Redesigning a minibinder against the DjlA N-terminal domain

The target was a co-chaperone DjlA N-terminal domain-containing protein from Pantoea, or possibly one domain of it: MDHLEITHNQEFAFAAVAAMSLVSFATGPQTENELEEIYIQLHDSRRLIQEIEFSLEALDEVKERLQLNYPDAQEAILSDLGRMELDHEEAVEIVNMALDVVKSNKDVEPEKMDVISGLCKVLNLYSEQFNFIT

The starting design was a 90-residue minibinder: SSGDEAAARELARRVLSRGDMRGLHYVILALAARGFSLEEIAEIIKDVLDEIGGPDAEFQKRVIERIAERARRNPESREILRRIAEAYRQ

Modelled complex:
Amino acid sequence: MDHLEITHNQEFAFAAVAAMSLVSFATGPQTENELEEIYIQLHDSRRLIQEIEFSLEALDEVKERLQLNYPDAQEAILSDLGRMELDHEEAVEIVNMALDVVKSNKDVEPEKMDVISGLCKVLNLYSEQFNFIT
Amino acid sequence: SSGDEAAARELARRVLSRGDMRGLHYVILALAARGFSLEEIAEIIKDVLDEIGGPDAEFQKRVIERIAERARRNPESREILRRIAEAYRQ
């Protein structure tokens, strides 16, 4: 919604929700397993559950944008993530959340791992530091 | 007590009948703030969702069961919920 007056925790919540949504819509409609994992992360993350109403609103907004035009939404989201002042721990947490969403499916699709790699790039992380095997 | 549980179930019925995830997360926090354990919360929510029925209720049952399962394996998740629920009472 209006990001001019959001807190850092809300900025993190948007980033986490956007990252998880990006991978979940990367190859078409979001699966039920992916959506389940996203809602579980909203509960399991102290930062996200503290901002639960904001996180749920952001999730709805991001979903609408991705369903409307995935390439445009992806470009905007990655640009926003690259400009955020997230510390290393926050960036790692976001990528791990997105990775957990990818792994919620039985088969890990290469296109979704390409999105993970893109997230690492804009967040200044090395993809080699993450466990892609499970 | 039985009166506390009856009030919890009534709250859950009113909120969960909407079928949205905002309601599910609200009930979890509201019941935690009233002192229910996560296992008690999951049981109450699943019972109410069984009464409601339908695909939204079935999805929400899977989510609450997964939340409870993760918390059984991760005591830190239980502590996070407890702390947030205490602050939510404010």

The site was a helical stretch of the target from Glu32 to Asp60. Leu35, Tyr39, Ile40, Leu42, His43, Ile49, Ile52 and Leu56 offered a largely nonpolar surface, accompanied by many acidic residues and the basic Arg46. The binder faced it with helices 2, 4 and 5.

All structures and binding outcomes here are computational predictions, and none has been measured. Each variant was built on the current lead, initially the starting design, and compared with it. Changes always refer to binder residues.

Variant 1. M21F, F59N and I67N replaced three nonpolar side chains. Met21 had rested on the target's Tyr39, Phe59 on its Leu35, Glu36 and Tyr39, and Ile67 on its Ile40 and His43. Honestly, the mutant looked like a big step backward in predicted binding. No reliable bound structure emerged. The two asparagines probably suited the nonpolar surface poorly, though their effects could not be separated from that of M21F.

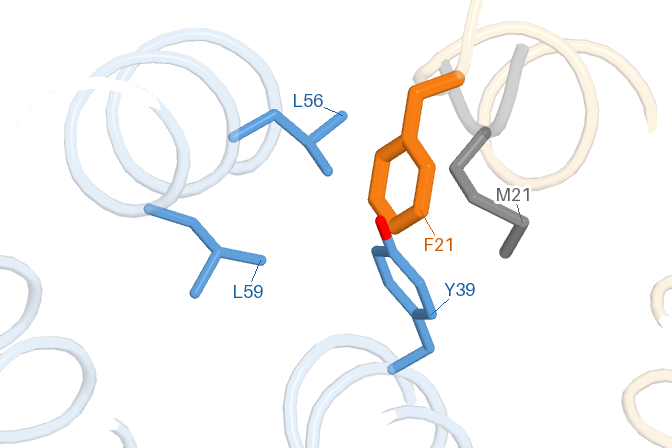
M21F laid onto the earlier design's pose, with the old side chain in gray, the new one in orange and target residues Tyr39, Leu56 and Leu59 in blue. The close-ups each come from a single predicted structure, whose polar contacts are dashed; the discussion ignores those that don't recur across predictions.

Variant 2. H25W came with R62K and I84M. His25 had touched the target's His43, Ile52 and Leu56, Arg62 had formed salt bridges with its Glu32 and Glu36, and Ile84 had met its Ile49 and Gln50. The variant's predicted binding underperformed the current lead. Its placement on the target was uncertain. Tryptophan may have been too bulky, but either companion could also have hurt.

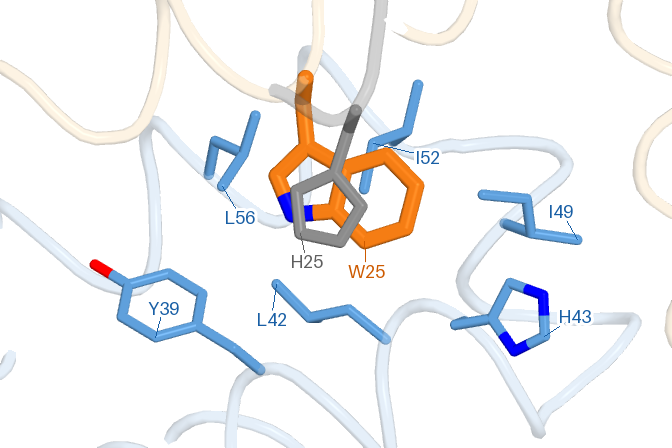
H25W among target residues Tyr39, Leu42, His43, Ile49, Ile52 and Leu56.

Variant 3. R22M and R66V removed two positive charges. Arg22 had paired with the target's Glu53 and leaned on its Leu56, while Arg66 had bridged its Glu36 and Glu37 and lain against its Ile40. The computed verdict was strongly detrimental. There was no dependable complex to inspect, but losing two arginines opposite such an acidic surface was a plausible cause.

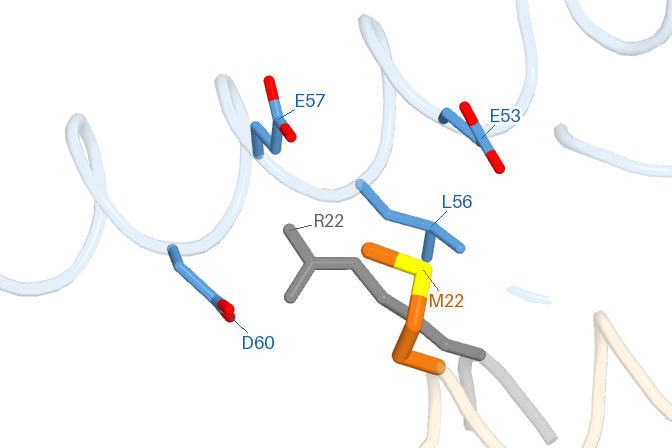
R22M with target residues Glu53, Leu56, Glu57 and Asp60.

Variant 4. M21E and L29A altered helix 2, where Met21 had contacted the target's Tyr39 and Leu29 its Ile49. In the prediction, this mutant looked like a major setback. It found no convincing position on the target. Glutamate likely brought an unwelcome charge to an acidic site, and alanine may have been too short to replace leucine.

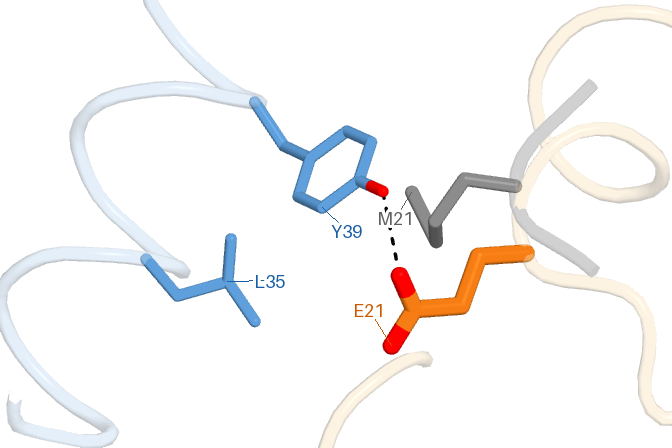
M21E beside target residues Leu35 and Tyr39.

Variant 5. F59E, R66V and I80S came together. Phe59 had covered the target's Leu35, Glu36 and Tyr39, Arg66 had paired with its Glu36 and Glu37, and Ile80 had touched its Arg46. Modelled binding fell far short of the current lead, and the bound arrangement was unresolved. Adding an acid and removing a base near the target's Glu36 could have turned attraction into repulsion.

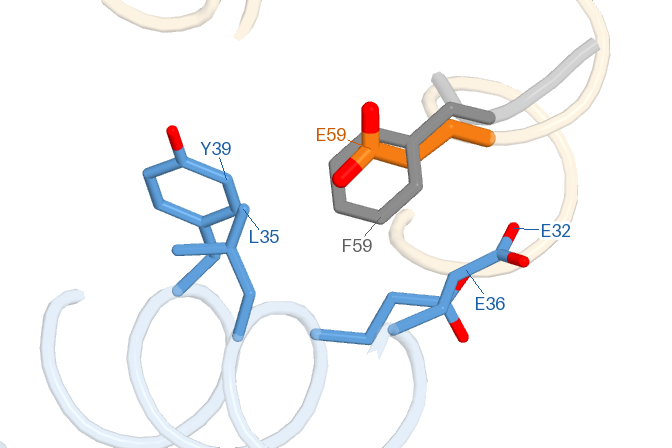
F59E with target residues Glu32, Leu35, Glu36 and Tyr39.

Variant 6. I28V and R70K each shortened a side chain while keeping its character. Ile28 had contacted the target's His43, and Arg70 had bridged its Glu37 and Asp44 while resting on its Ile40. The predicted effect was detrimental. Val28 still reached the target's His43, but Lys70 held only its Asp44. Lysine probably could not span partners as arginine's broad, flat tip had done.

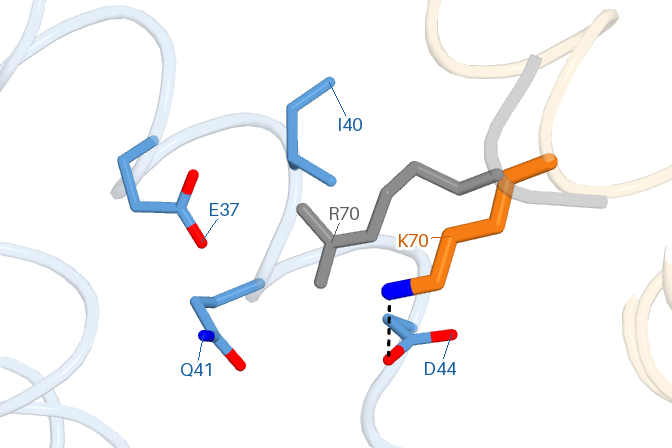
R70K with target residues Glu37, Ile40, Gln41 and Asp44.

Variant 7. R22P and I80T replaced Arg22, the partner of the target's Glu53 and Leu56, and Ile80, which had sat against its Arg46. Honestly, the mutant looked like a wash in predicted binding, and it was not carried forward. Pro22 lost the salt bridge and only grazed the target's Leu56. Thr80 kept the contact with its Arg46, and binder Leu81 picked up its Ile49. Arg22 thus seemed dispensable, pointing to R66V as the likelier problem in variant 3.

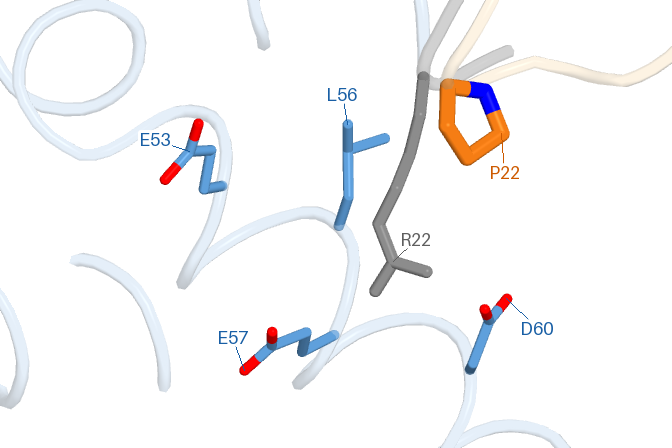
R22P with target residues Glu53, Leu56, Glu57 and Asp60.

Variant 8. H25A was combined with A42V and D47E. His25 had nestled against the target's His43, Ile52 and Leu56, while binder Ala42 and Asp47, in helix 3, had no lasting target contact. The variant's expected binding trailed the current lead. Ala25 merely brushed the target's His43 and Ile52, and the helix 3 positions stayed uninvolved. Although binder Phe59 gained contact with target Glu32, losing the ring probably left a gap.

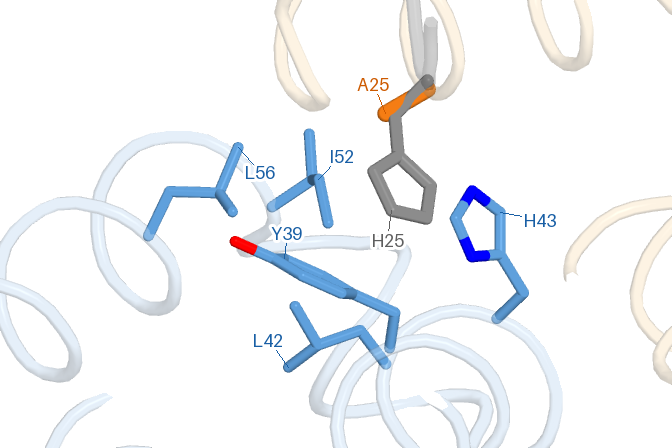
H25A among target residues Tyr39, Leu42, His43, Ile52 and Leu56.

Variant 9. F59N and I84Q introduced two amide side chains. Phe59 had lain over the target's Leu35, Glu36 and Tyr39, and Ile84 over its Ile49 and Gln50. The computed verdict was heavily unfavorable, with no trustworthy pose. Both changes likely gave up nonpolar packing, and every variant with a polar residue at binder position 59 had now fared much worse.

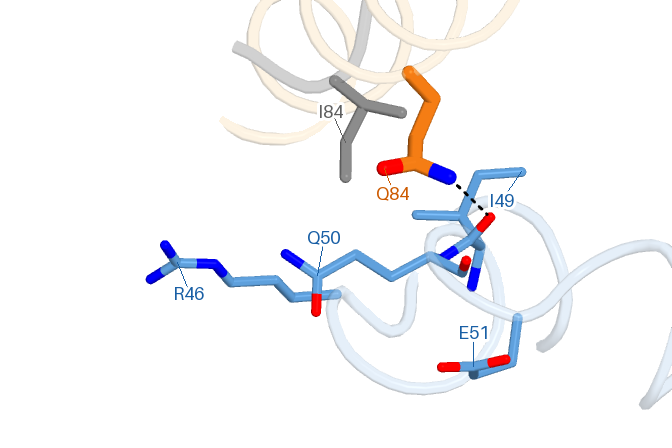
I84Q with target residues Arg46, Ile49, Gln50 and Glu51.

Variant 10. H25L and I67A changed two neighbors of the target's His43. His25 had also touched its Ile52 and Leu56, and Ile67 its Ile40. The mutant looked like a step backward in modelled binding. Its contacts could not be assigned reliably. Alanine may have left a hollow under helix 4, and leucine may have been a poor match for the shape of a flat ring.

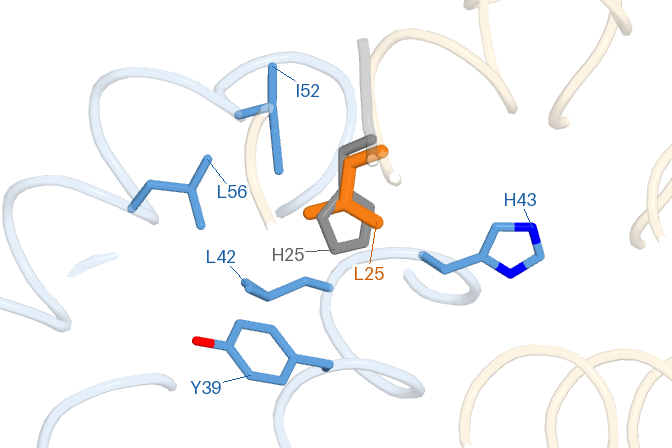
H25L among target residues Tyr39, Leu42, His43, Ile52 and Leu56.

Variant 11. H25W and I67Q changed the same pair, which between them had contacted the target's Ile40, His43, Ile52 and Leu56. Predicted binding underperformed the current lead by a wide margin, and no clear binding mode appeared. An oversized ring and a polar group facing the target's Ile40 were both reasonable suspects.

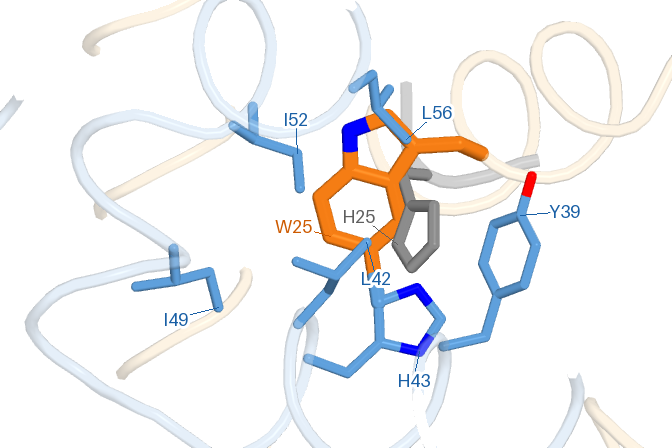
H25W with target residues Tyr39, Leu42, His43, Ile49, Ile52 and Leu56.

Variant 12. A7D and A8V altered helix 1 residues with no regular target contact, while M21L replaced the methionine on the target's Tyr39. The prediction judged the combination detrimental. Leu21 touched the target's Leu35 and Tyr39, with a backbone hydrogen bond to the latter, and binder Glu76 paired with target Arg46. However, binder Leu29 lost target Ile49. These mixed contacts did not readily explain the decline.

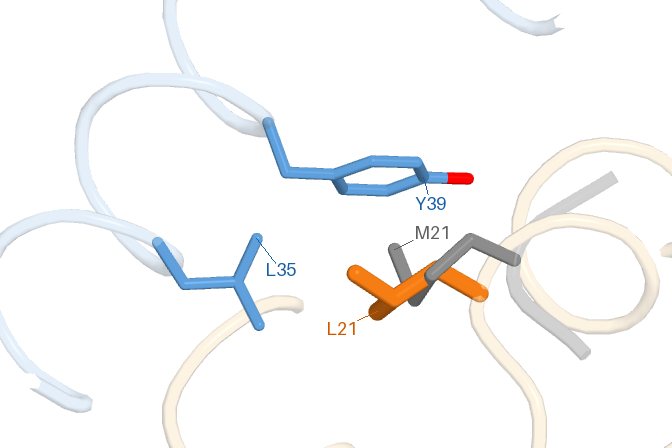
M21L beside target residues Leu35 and Tyr39.

Variant 13. G3L and H25F replaced a loop glycine with no steady partner on the target and the histidine facing its His43, Ile52 and Leu56. Honestly, the mutant looked like a large improvement in predicted binding, and both changes passed into the current lead. Phe25 kept those partners and added the target's Tyr39, Leu42 and Ile49, while binder Tyr88 gained a hydrogen bond to target Glu53. A phenyl ring probably filled this mostly nonpolar pocket better than the smaller, polar histidine. Leu3 stayed off the interface, making H25F the likelier cause, though it was never tested alone.

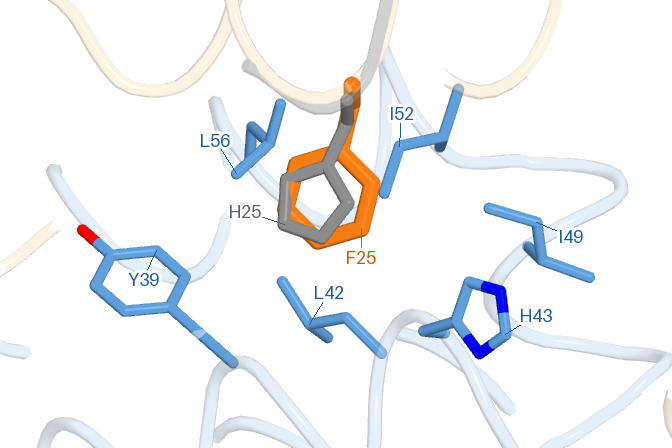
H25F among target residues Tyr39, Leu42, His43, Ile49, Ile52 and Leu56.

Variant 14. A7P, L24F and R83E changed residues in helices 1, 2 and 5, none of which had consistently touched the target. The variant's predicted binding outperformed the current lead, so all three were carried forward. Glu83 formed a salt bridge with the target's Arg46, while Pro7 and Phe24 made no lasting contact. Elsewhere, binder Ile28 regained target His43, binder Val63 lost target Tyr39, and binder Tyr88 lost its hydrogen bond. The new charge pair was the most direct explanation, although the other changes could have acted through the binder's fold.

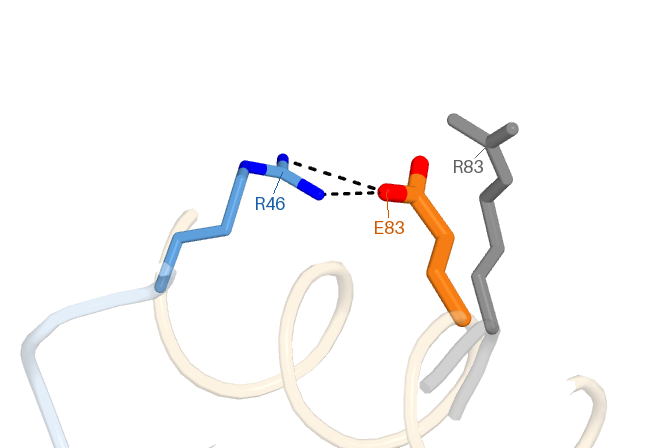
R83E beside target residue Arg46.

Variant 15. L3S, M21R and A33R came next. Of the old residues, only Met21 had a steady partner, the target's Tyr39. The computed verdict was unfavorable. Arg21 instead reached the target's Leu56 and paired with its Asp60, while binder Arg22 lost the bridge it had by then formed with that aspartate. Binder Tyr26 gained a hydrogen bond to target Glu53, and binder Val63 recovered target Tyr39. The new arginine seemed to take over an existing salt bridge at the cost of methionine's packing.

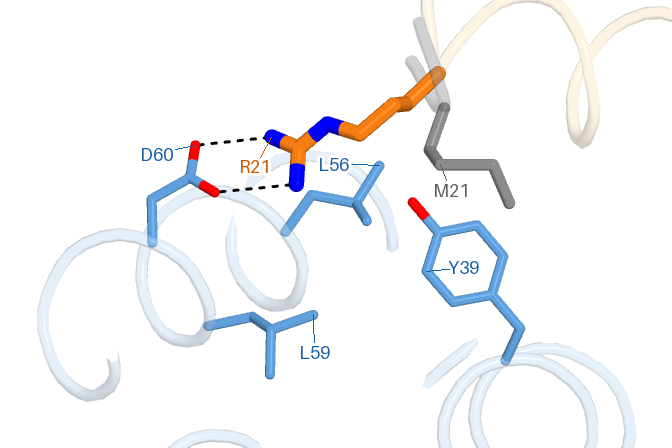
M21R with target residues Tyr39, Leu56, Leu59 and Asp60.

Variant 16. F59I and R70V both fell in helix 4. Phe59 had covered the target's Leu35, Glu36 and Tyr39, and Arg70 had paired with its Glu37 and touched its Ile40. In the prediction, the mutant looked like a step down. Ile59 kept the same partners, but Val70 only skimmed the target's Asp44. Binder Ile28 also lost target His43, and binder Ile67 lost target Ile40. The missing salt bridge and looser packing probably contributed.

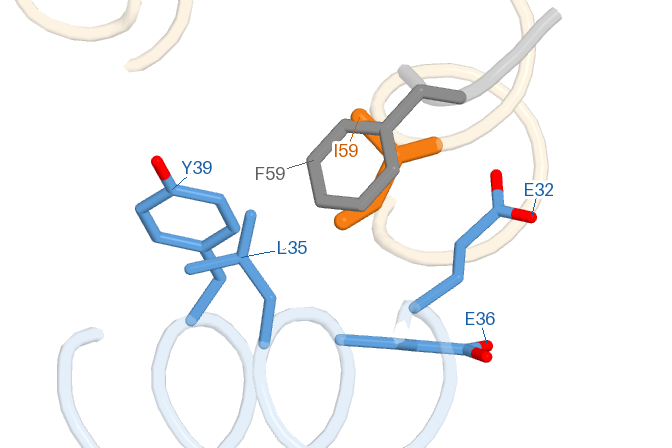
F59I with target residues Glu32, Leu35, Glu36 and Tyr39.

Variant 17. F25L, A68R and E83R were combined. Phe25 had occupied the target pocket around Leu42, His43 and Ile52, Glu83 had paired with target Arg46, and Ala68 had no regular contact. Expected binding dropped far below the current lead. Leu25 retained only the target's Leu42 and Ile52, Arg83 put a positive charge near its Arg46, and Arg68 remained uninvolved. An underfilled pocket and charge repulsion likely both mattered.

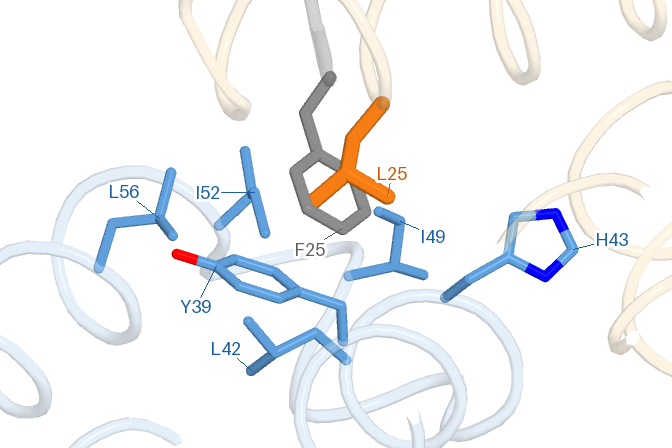
F25L among target residues Tyr39, Leu42, His43, Ile49, Ile52 and Leu56.

Variant 18. F25L returned with I67L and S77L. Phe25 had filled the same pocket, Ile67 had rested on the target's Ile40 and His43, and Ser77 had just reached its Asp44. The predicted effect was severely detrimental, and the binder could not be placed with confidence. Losing the ring was again a plausible cause, though the other two leucines may have disturbed the fit as well.

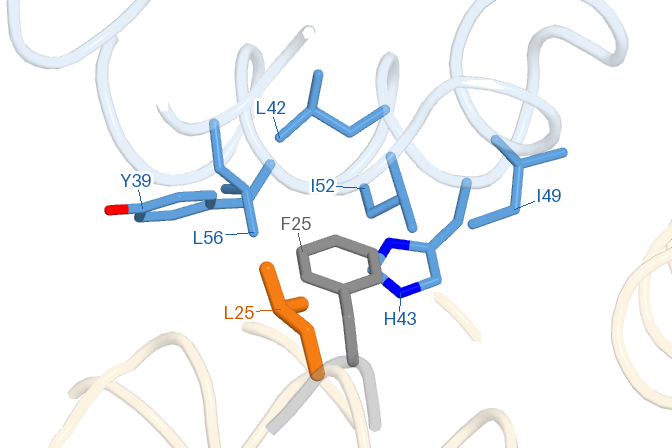
F25L with target residues Tyr39, Leu42, His43, Ile49, Ile52 and Leu56.

Variant 19. R62G, R70L and I84V altered helices 4 and 5. Arg62 had bridged the target's Glu32 and Glu36, Arg70 had engaged its Glu37 and Ile40, and Ile84 had met its Ile49 and Gln50. The mutant looked like a long step backward in predicted binding. No settled complex emerged. Removing two arginines probably weakened the charge match, and glycine may also have loosened helix 4.

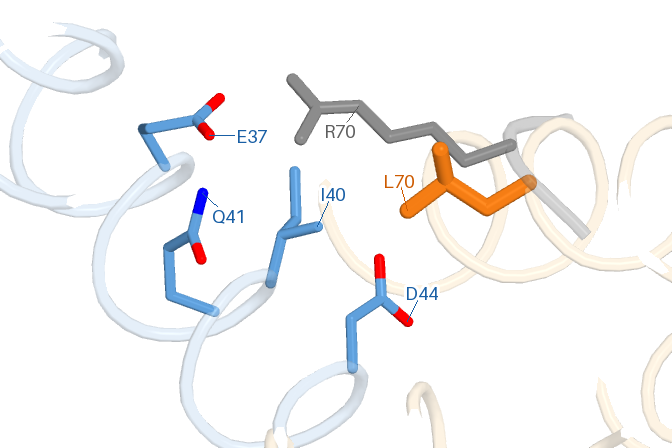
R70L laid onto the earlier design's pose, with target residues Glu37, Ile40, Gln41 and Asp44.

The best design overall was variant 14, carrying G3L, A7P, L24F, H25F and R83E. Its interface was modelled with confidence, and its predicted binding was far better than that of the starting design.

Its sequence was: SSLDEAPARELARRVLSRGDMRGFFYVILALAARGFSLEEIAEIIKDVLDEIGGPDAEFQKRVIERIAERARRNPESREILREIAEAYRQ

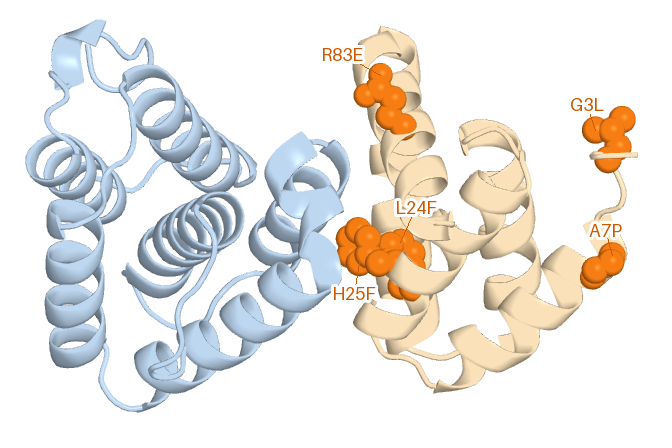
The whole final complex, with the target in pale blue, the binder in pale orange and the side chains that differ from the start as orange spheres.

What did this target want from a binder? Changes always came in groups, so the lessons for single positions are inferences. Most clearly, the predictions favored phenylalanine at binder position 25, in the pocket formed by the target's Tyr39, Leu42, His43, Ile49, Ile52 and Leu56. Histidine was workable there, while every variant with alanine, leucine or tryptophan lost ground.

Around that pocket, the predictions favored keeping the binder's nonpolar side chains: Met21 and Phe59 against target Tyr39, Ile28 and Ile67 against target His43, and Leu29 and Ile84 against target Ile49. They also favored matching charge locally, with binder Arg62, Arg66 and Arg70 facing the target's Glu32, Glu36 and Glu37, and binder Glu83 facing its Arg46. Binder positions 22 and 80 seemed more forgiving, at least of proline and threonine in the starting design.

On the binder, the predictions argued against polar replacements at positions 21, 59, 67 and 84, against trading the helix 4 arginines even for lysine, and against placing a positive charge beside the target's Arg46.